# Designing an antibody against a bacterial cold-shock protein

The target was a bacterial cold-shock protein, from a family of small proteins that bind single-stranded nucleic acids. The site was a face of β-strands with exposed aromatic side chains, bordered by lysine-bearing loops and a short helix.

Target sequence: MHIGQVIWFNDSKGYGLIETDTGQTVFVHYSSIQSDGFRSLRQGQKVEFDLYEDEAKGYLARNVISC

Starting antibody Fv: VH: QVQLQESGAEVMKPGASVKISCKATGYSAEYSLSEWMKQRPGGGLEYIGEILFDDGRTYYNEKFKGKATFTADTSSNTAYMQLSSLTSEDSAVYYCARHYGIMQYWGQGTTLTVSS VL: DIELTQSPATLSVTPGDSVSLSCRASQSILNILHWYQQKSHEPPRLLIKYASTLDSGIPSRFSGSGSGTDFTLSINSVETEDFGMYFCGQPYKSPSTFGGGTKLEIK

Residues are numbered sequentially along each chain, not by an antibody scheme. All structures and outcomes here were computed rather than measured, and real binding may differ. Each trial was compared with the parent, the best design up to that point.

Trial 1. Heavy-chain Y27E and L33I with light-chain L30M gave a poorer predicted binder. Glu27 formed a salt bridge with target Lys57 but also sat near the like charge of target Asp54. Ile33 kept target Tyr15 while losing Lys13, and Met30 packed against target Ile7 and Gln43. Repulsion and lost lysine packing may have outweighed the gains.

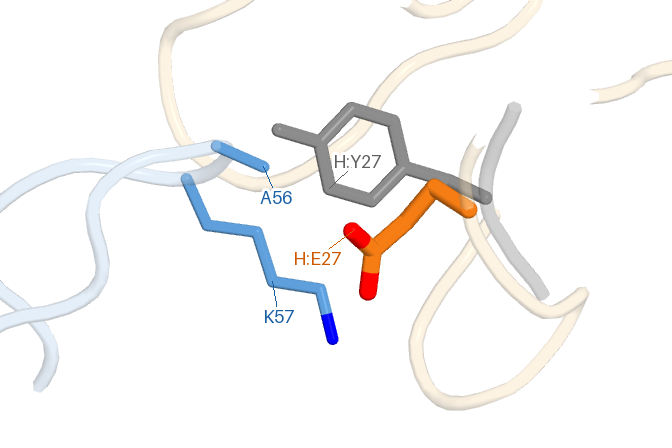
Heavy-chain Y27E beside target Ala56 and Lys57, with the old side chain gray, the new one orange and target residues blue. Throughout, dashed lines are the polar contacts of just the one model drawn; the text counts only contacts that most of the models share.

Trial 2. Heavy-chain L33K and D55Y with light-chain P91M were predicted to be strongly deleterious, leaving no reliable model of the complex. Leu33 and Pro91 had both rested against target Lys13, while Asp55 only grazed target Tyr30. A lysine at 33 would plausibly repel Lys13.

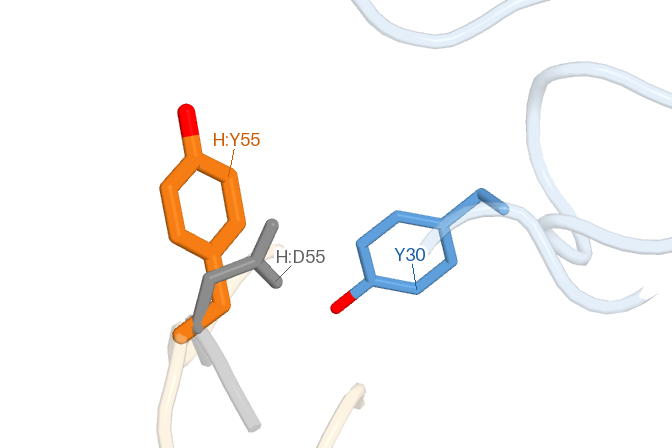
Heavy-chain D55Y, placed on the parent's pose, near target Tyr30.

Trial 3. Heavy-chain L52A and G101Y with light-chain P91G made a poorer predicted binder. Tyr101 packed against target Phe27, Lys57 and Leu60, which glycine had hardly reached. However, Ala52 and Gly91 both lost their packing on target Lys13, suggesting that enclosing this lysine mattered more.

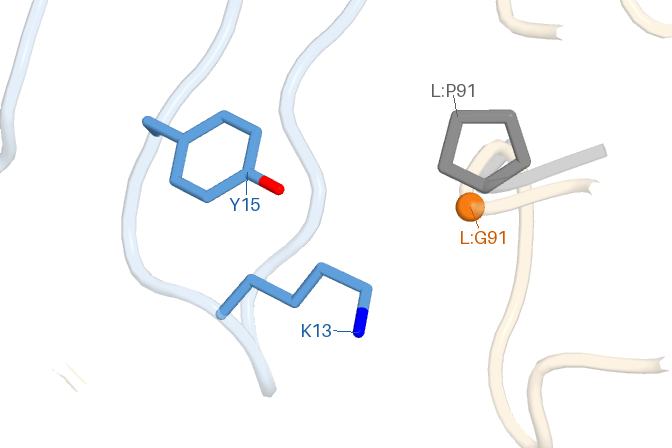
Light-chain P91G beside target Lys13 and Tyr15.

Trial 4. Heavy-chain Y27G, E50G and R57Y with light-chain P91R yielded a far poorer predicted binder that could not be placed with confidence. The mutations removed side chains that had packed on target Ala56, salt-bridged to Lys13 and hydrogen-bonded to the Asp11 backbone. Losing an acid and adding an arginine around Lys13 probably made its pocket inhospitable.

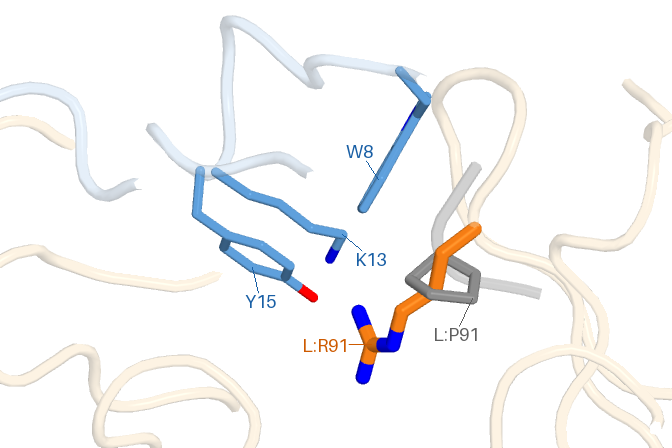
Light-chain P91R, placed on the parent's pose, with target Trp8, Lys13 and Tyr15.

Trial 5. Heavy-chain G101K with light-chain L30K and Y92R was predicted to be strongly deleterious, and no dependable pose emerged. Tyr92 had packed on target Trp8, with Leu30 nearby, while Gly101 lay close to target Phe27 and Lys57. Long cations may have suited these aromatic, already basic surroundings poorly.

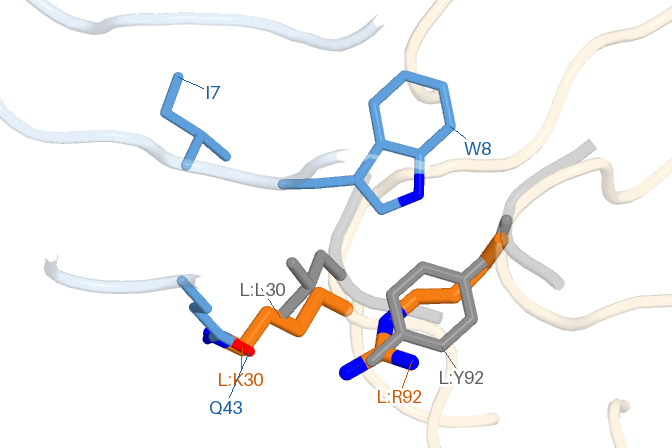
Light-chain Y92R and L30K, placed on the parent's pose, near target Ile7, Trp8 and Gln43.

Trial 6. Heavy-chain L33F and L52I with light-chain S94R produced a much poorer predicted binder, with no trustworthy pose. Both leucines had packed on target Lys13, and Ser94 had brushed the same loop. Altered shapes or the extra positive charge could have disrupted that fit.

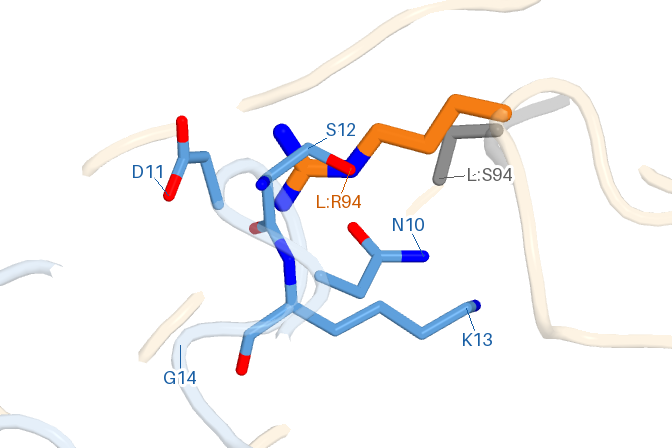
Light-chain S94R, placed on the parent's pose, beside target residues Asn10 to Gly14.

Trial 7. Heavy-chain Y31I and I102L with light-chain S94G were predicted to be beneficial, and the variant became the parent. Ile31 kept target His29 but lost Ser31, and Leu102 eased away from target Phe27. Gly94 gained a backbone hydrogen bond to target Asn10, perhaps through added flexibility. Heavy-chain Glu30 and Glu35 also gained polar contacts with target Arg62 and Tyr15, respectively, though no single mutation could be credited.

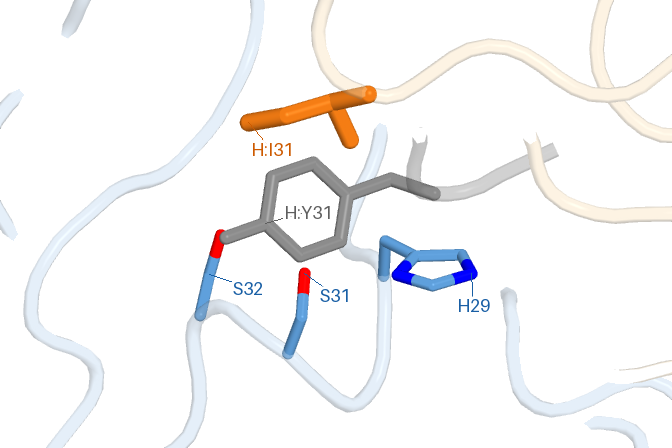
Heavy-chain Y31I beside target His29, Ser31 and Ser32.

Trial 8. Heavy-chain I31M and Y100A with light-chain S96D gave a poorer predicted binder. Met31 left target His29 for Leu60 and Arg62. Ala100 kept target Phe27 and met Lys57, but gave up Tyr15 and Leu60. Asp96 turned a hydrogen bond with target Lys13 into a salt bridge, yet heavy-chain Tyr47 lost its packing there. Another acid beside this lysine did not guarantee a gain.

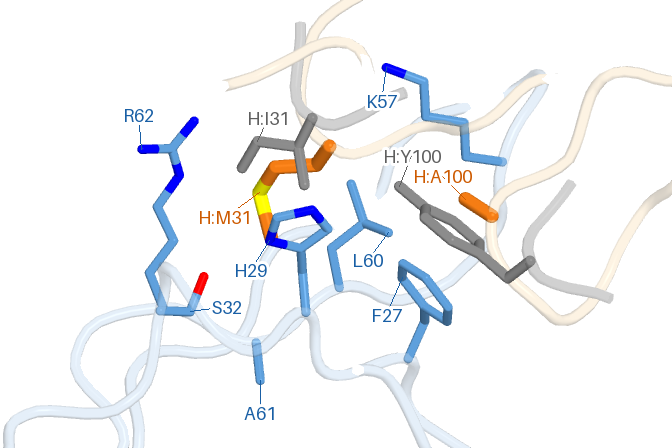
Heavy-chain I31M and Y100A with target Phe27, His29, Lys57, Leu60 and Arg62.

Trial 9. Heavy-chain E50L, D55L and Y59W with light-chain Y92D were predicted to be strongly deleterious, and the pose shifted. Leu50 still packed on target Lys13 but could neither pair with its charge nor hydrogen-bond to Tyr15. Leu55 lost the hydrogen bond to target Tyr30, and Asp92 largely released Trp8. Trp59 added a hydrogen bond to the target Ser12 backbone, apparently too little compensation.

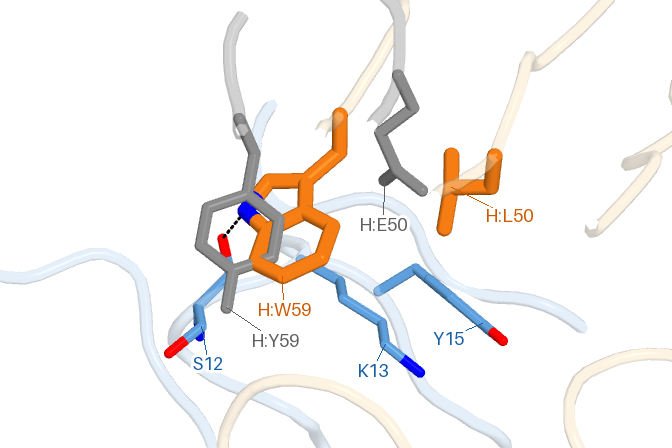
Heavy-chain Y59W and E50L beside target Ser12, Lys13 and Tyr15.

Trial 10. Heavy-chain I31M, H99V and M103N with light-chain G94S made a better predicted binder and were carried forward. In a shifted pose, Met31 stayed on target His29, and Val99 packed on Tyr15, whereas histidine had met Phe27 and Lys57. Asn103 hydrogen-bonded to the target Ala56 backbone, where methionine had made no stable contact. The restored Ser94 lost glycine's bond to target Asn10, but heavy-chain Leu33 and Leu52 regained target Lys13 and Tyr47 hydrogen-bonded to it. That fuller enclosure may have helped.

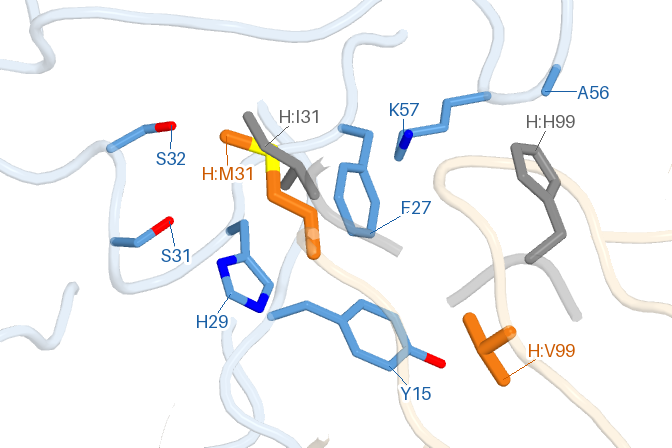
Heavy-chain I31M and H99V with target Tyr15, Phe27, His29 and Lys57.

Trial 11. Heavy-chain M31S and G101R with light-chain I32W and S96Y resulted in a far poorer predicted binder without a credible pose. Met31 had packed on target His29, Ile32 on Trp8, and Ser96 had hydrogen-bonded to Lys13. The large rings may have crowded the latter positions, while Arg101 would have brought positive charge near target Lys57.

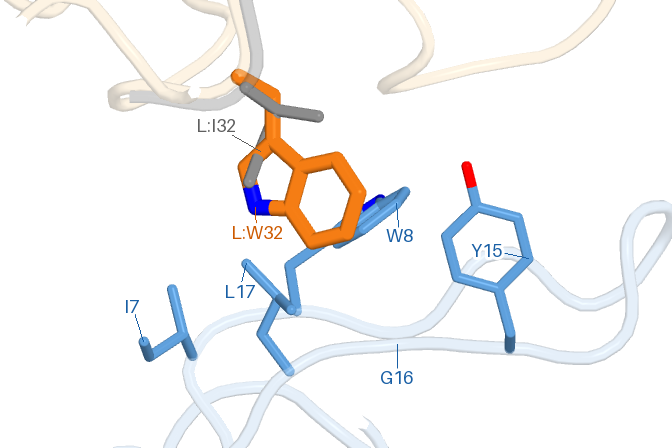
Light-chain I32W, placed on the parent's pose, near target Trp8, Tyr15 and Leu17.

Trial 12. Heavy-chain L52N and N103F with light-chain I32F were predicted to be strongly deleterious, and the binding mode became uncertain. Asn52 replaced a nonpolar contact with target Lys13 and Tyr30, and the Phe103 side chain could not hydrogen-bond to target Ala56. Phe32 again put a ring where isoleucine had fitted against target Trp8.

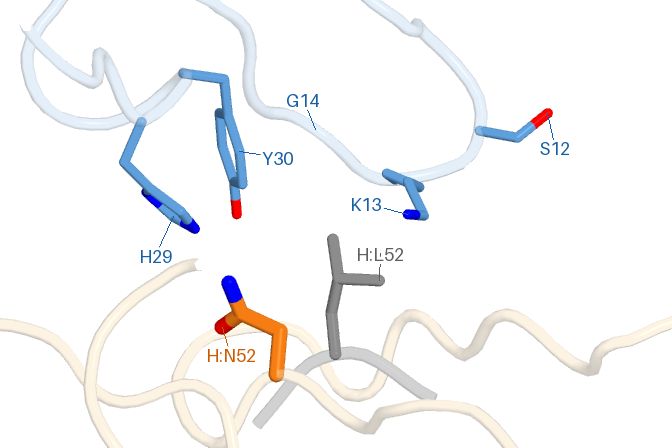
Heavy-chain L52N beside target Lys13, His29 and Tyr30.

Trial 13. Heavy-chain S32T, D54H and Y100A were predicted to be beneficial, giving a new parent. His54 extended the aspartate's packing on target His29 and Tyr30 to Ser31, while Thr32 made only glancing contact. Ala100 mostly withdrew from target Lys57, and heavy-chain Ser28 hydrogen-bonded to that lysine, perhaps using the freed space. Heavy-chain Leu102 also reached target Tyr59. Y100A had been in a losing combination in trial 8, so its own contribution remained unclear.

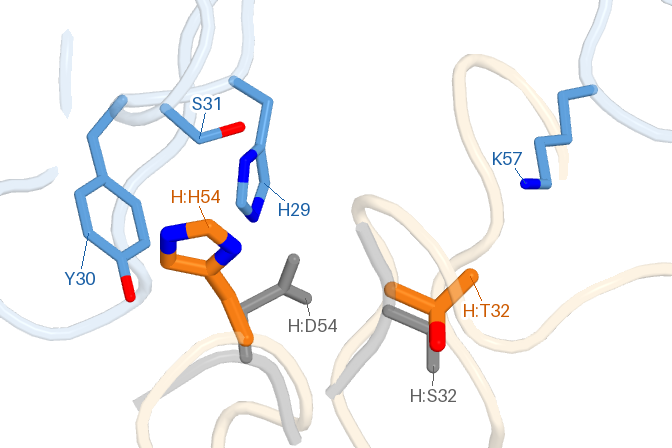
Heavy-chain D54H and S32T with target His29, Tyr30, Ser31 and Lys57.

Trial 14. Heavy-chain Y27H and E35D with light-chain P91I gave a poorer predicted binder. His27 scarcely reached target Ala56, where tyrosine had packed. Asp35 kept the salt bridge to target Lys13, and Ile91 retained proline's contacts while adding target Trp8. Heavy-chain Tyr47 lost its hydrogen bond to Lys13, however, hinting at a disturbed pocket.

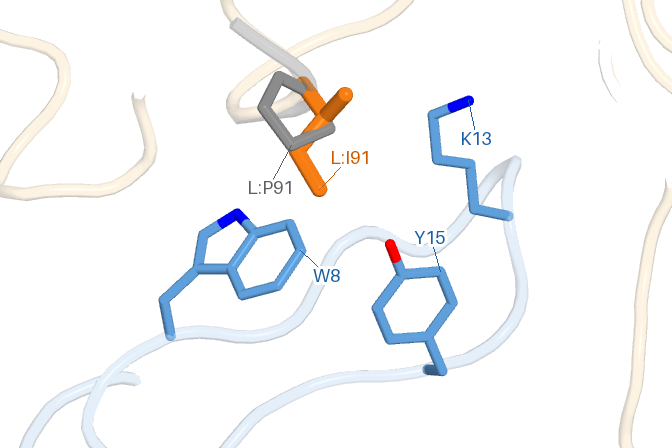
Light-chain P91I beside target Trp8, Lys13 and Tyr15.

Trial 15. Heavy-chain Y27R, H54Y and Y105T with light-chain Y50N were predicted to be strongly deleterious, with no convincing pose. Tyr27 and Tyr105 had held target Ala56, Tyr50 had covered Leu17, and His54 had rested on the His29 to Ser31 stretch. Removing so much aromatic surface probably weakened several edges of the interface at once.

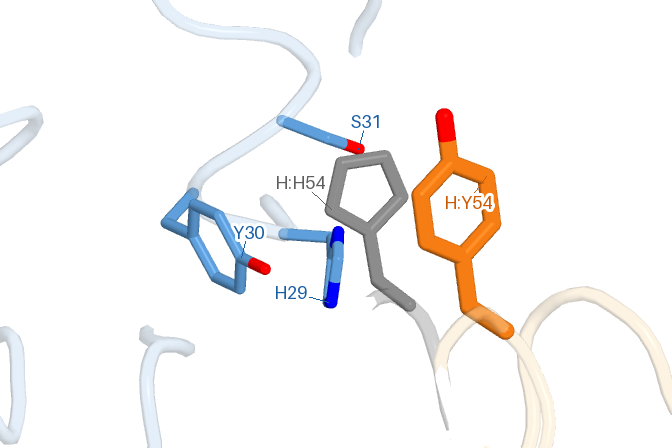
Heavy-chain H54Y, placed on the parent's pose, near target His29, Tyr30 and Ser31.

Trial 16. Heavy-chain M31Y, L52E, H54E and A100F made a poorer predicted binder. Tyr31 kept target His29, and Glu52 hydrogen-bonded to it but left Lys13. Glu54 lost target Tyr30. Phe100 packed on target Lys57 while heavy-chain Ser28 lost its backbone hydrogen bond there, consistent with competition for space.

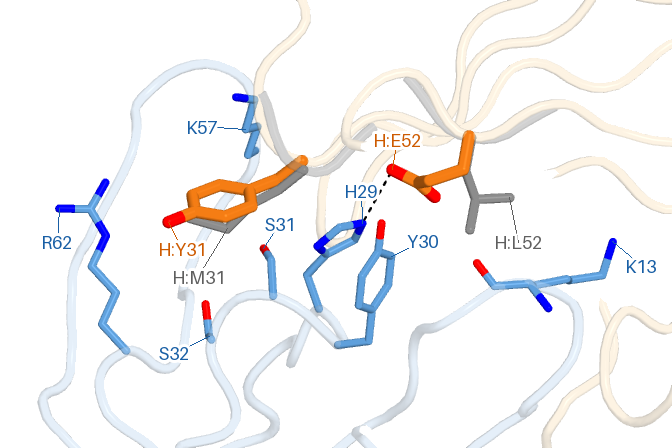
Heavy-chain M31Y and L52E with target Lys13, His29, Tyr30 and Ser31.

The best design came from trial 13 and was a far better predicted binder than the start, with a confidently modelled interface. It carried heavy-chain Y31M, S32T, D54H, H99V, Y100A, I102L and M103N, with the original light chain.

Final sequence: VH: QVQLQESGAEVMKPGASVKISCKATGYSAEMTLSEWMKQRPGGGLEYIGEILFHDGRTYYNEKFKGKATFTADTSSNTAYMQLSSLTSEDSAVYYCARVAGLNQYWGQGTTLTVSS VL: DIELTQSPATLSVTPGDSVSLSCRASQSILNILHWYQQKSHEPPRLLIKYASTLDSGIPSRFSGSGSGTDFTLSINSVETEDFGMYFCGQPYKSPSTFGGGTKLEIK

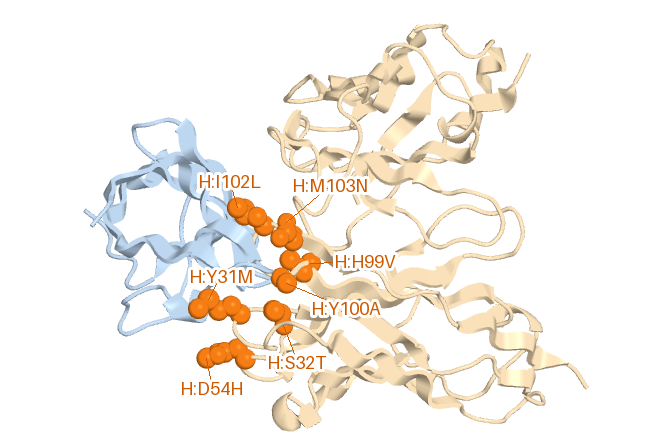
The final complex, with the target pale blue, the antibody pale orange and side chains that differ from the start as orange spheres.

The predictions favored, above all, a pocket for target Lys13. Heavy-chain Glu35 and Glu50 supplied negative charge, heavy-chain Tyr47 and light-chain Ser96 offered hydroxyls, and heavy-chain Leu33 and Leu52 with light-chain Pro91 provided nonpolar walls.

On the target's aromatic face, they favored aliphatic side chains: light-chain Ile32 on Trp8, alongside Tyr92, and heavy-chain Val99 on Tyr15 and Leu102 on Phe27. Heavy-chain Met31 and His54 covered target His29. The target's Ala56 and Lys57 loop took packing from heavy-chain Tyr27 and hydrogen bonds from heavy-chain Ser28, Asn103 and Tyr105.

The predictions disfavored combinations that added positive charge near the target's lysines, removed heavy-chain Glu50, or put bulky rings at light-chain position 32. Every variant that replaced heavy-chain Tyr27, Leu33 or Leu52, or light-chain Pro91, also fared worse. Since mutations always came in groups, these preferences remain inferences about individual positions.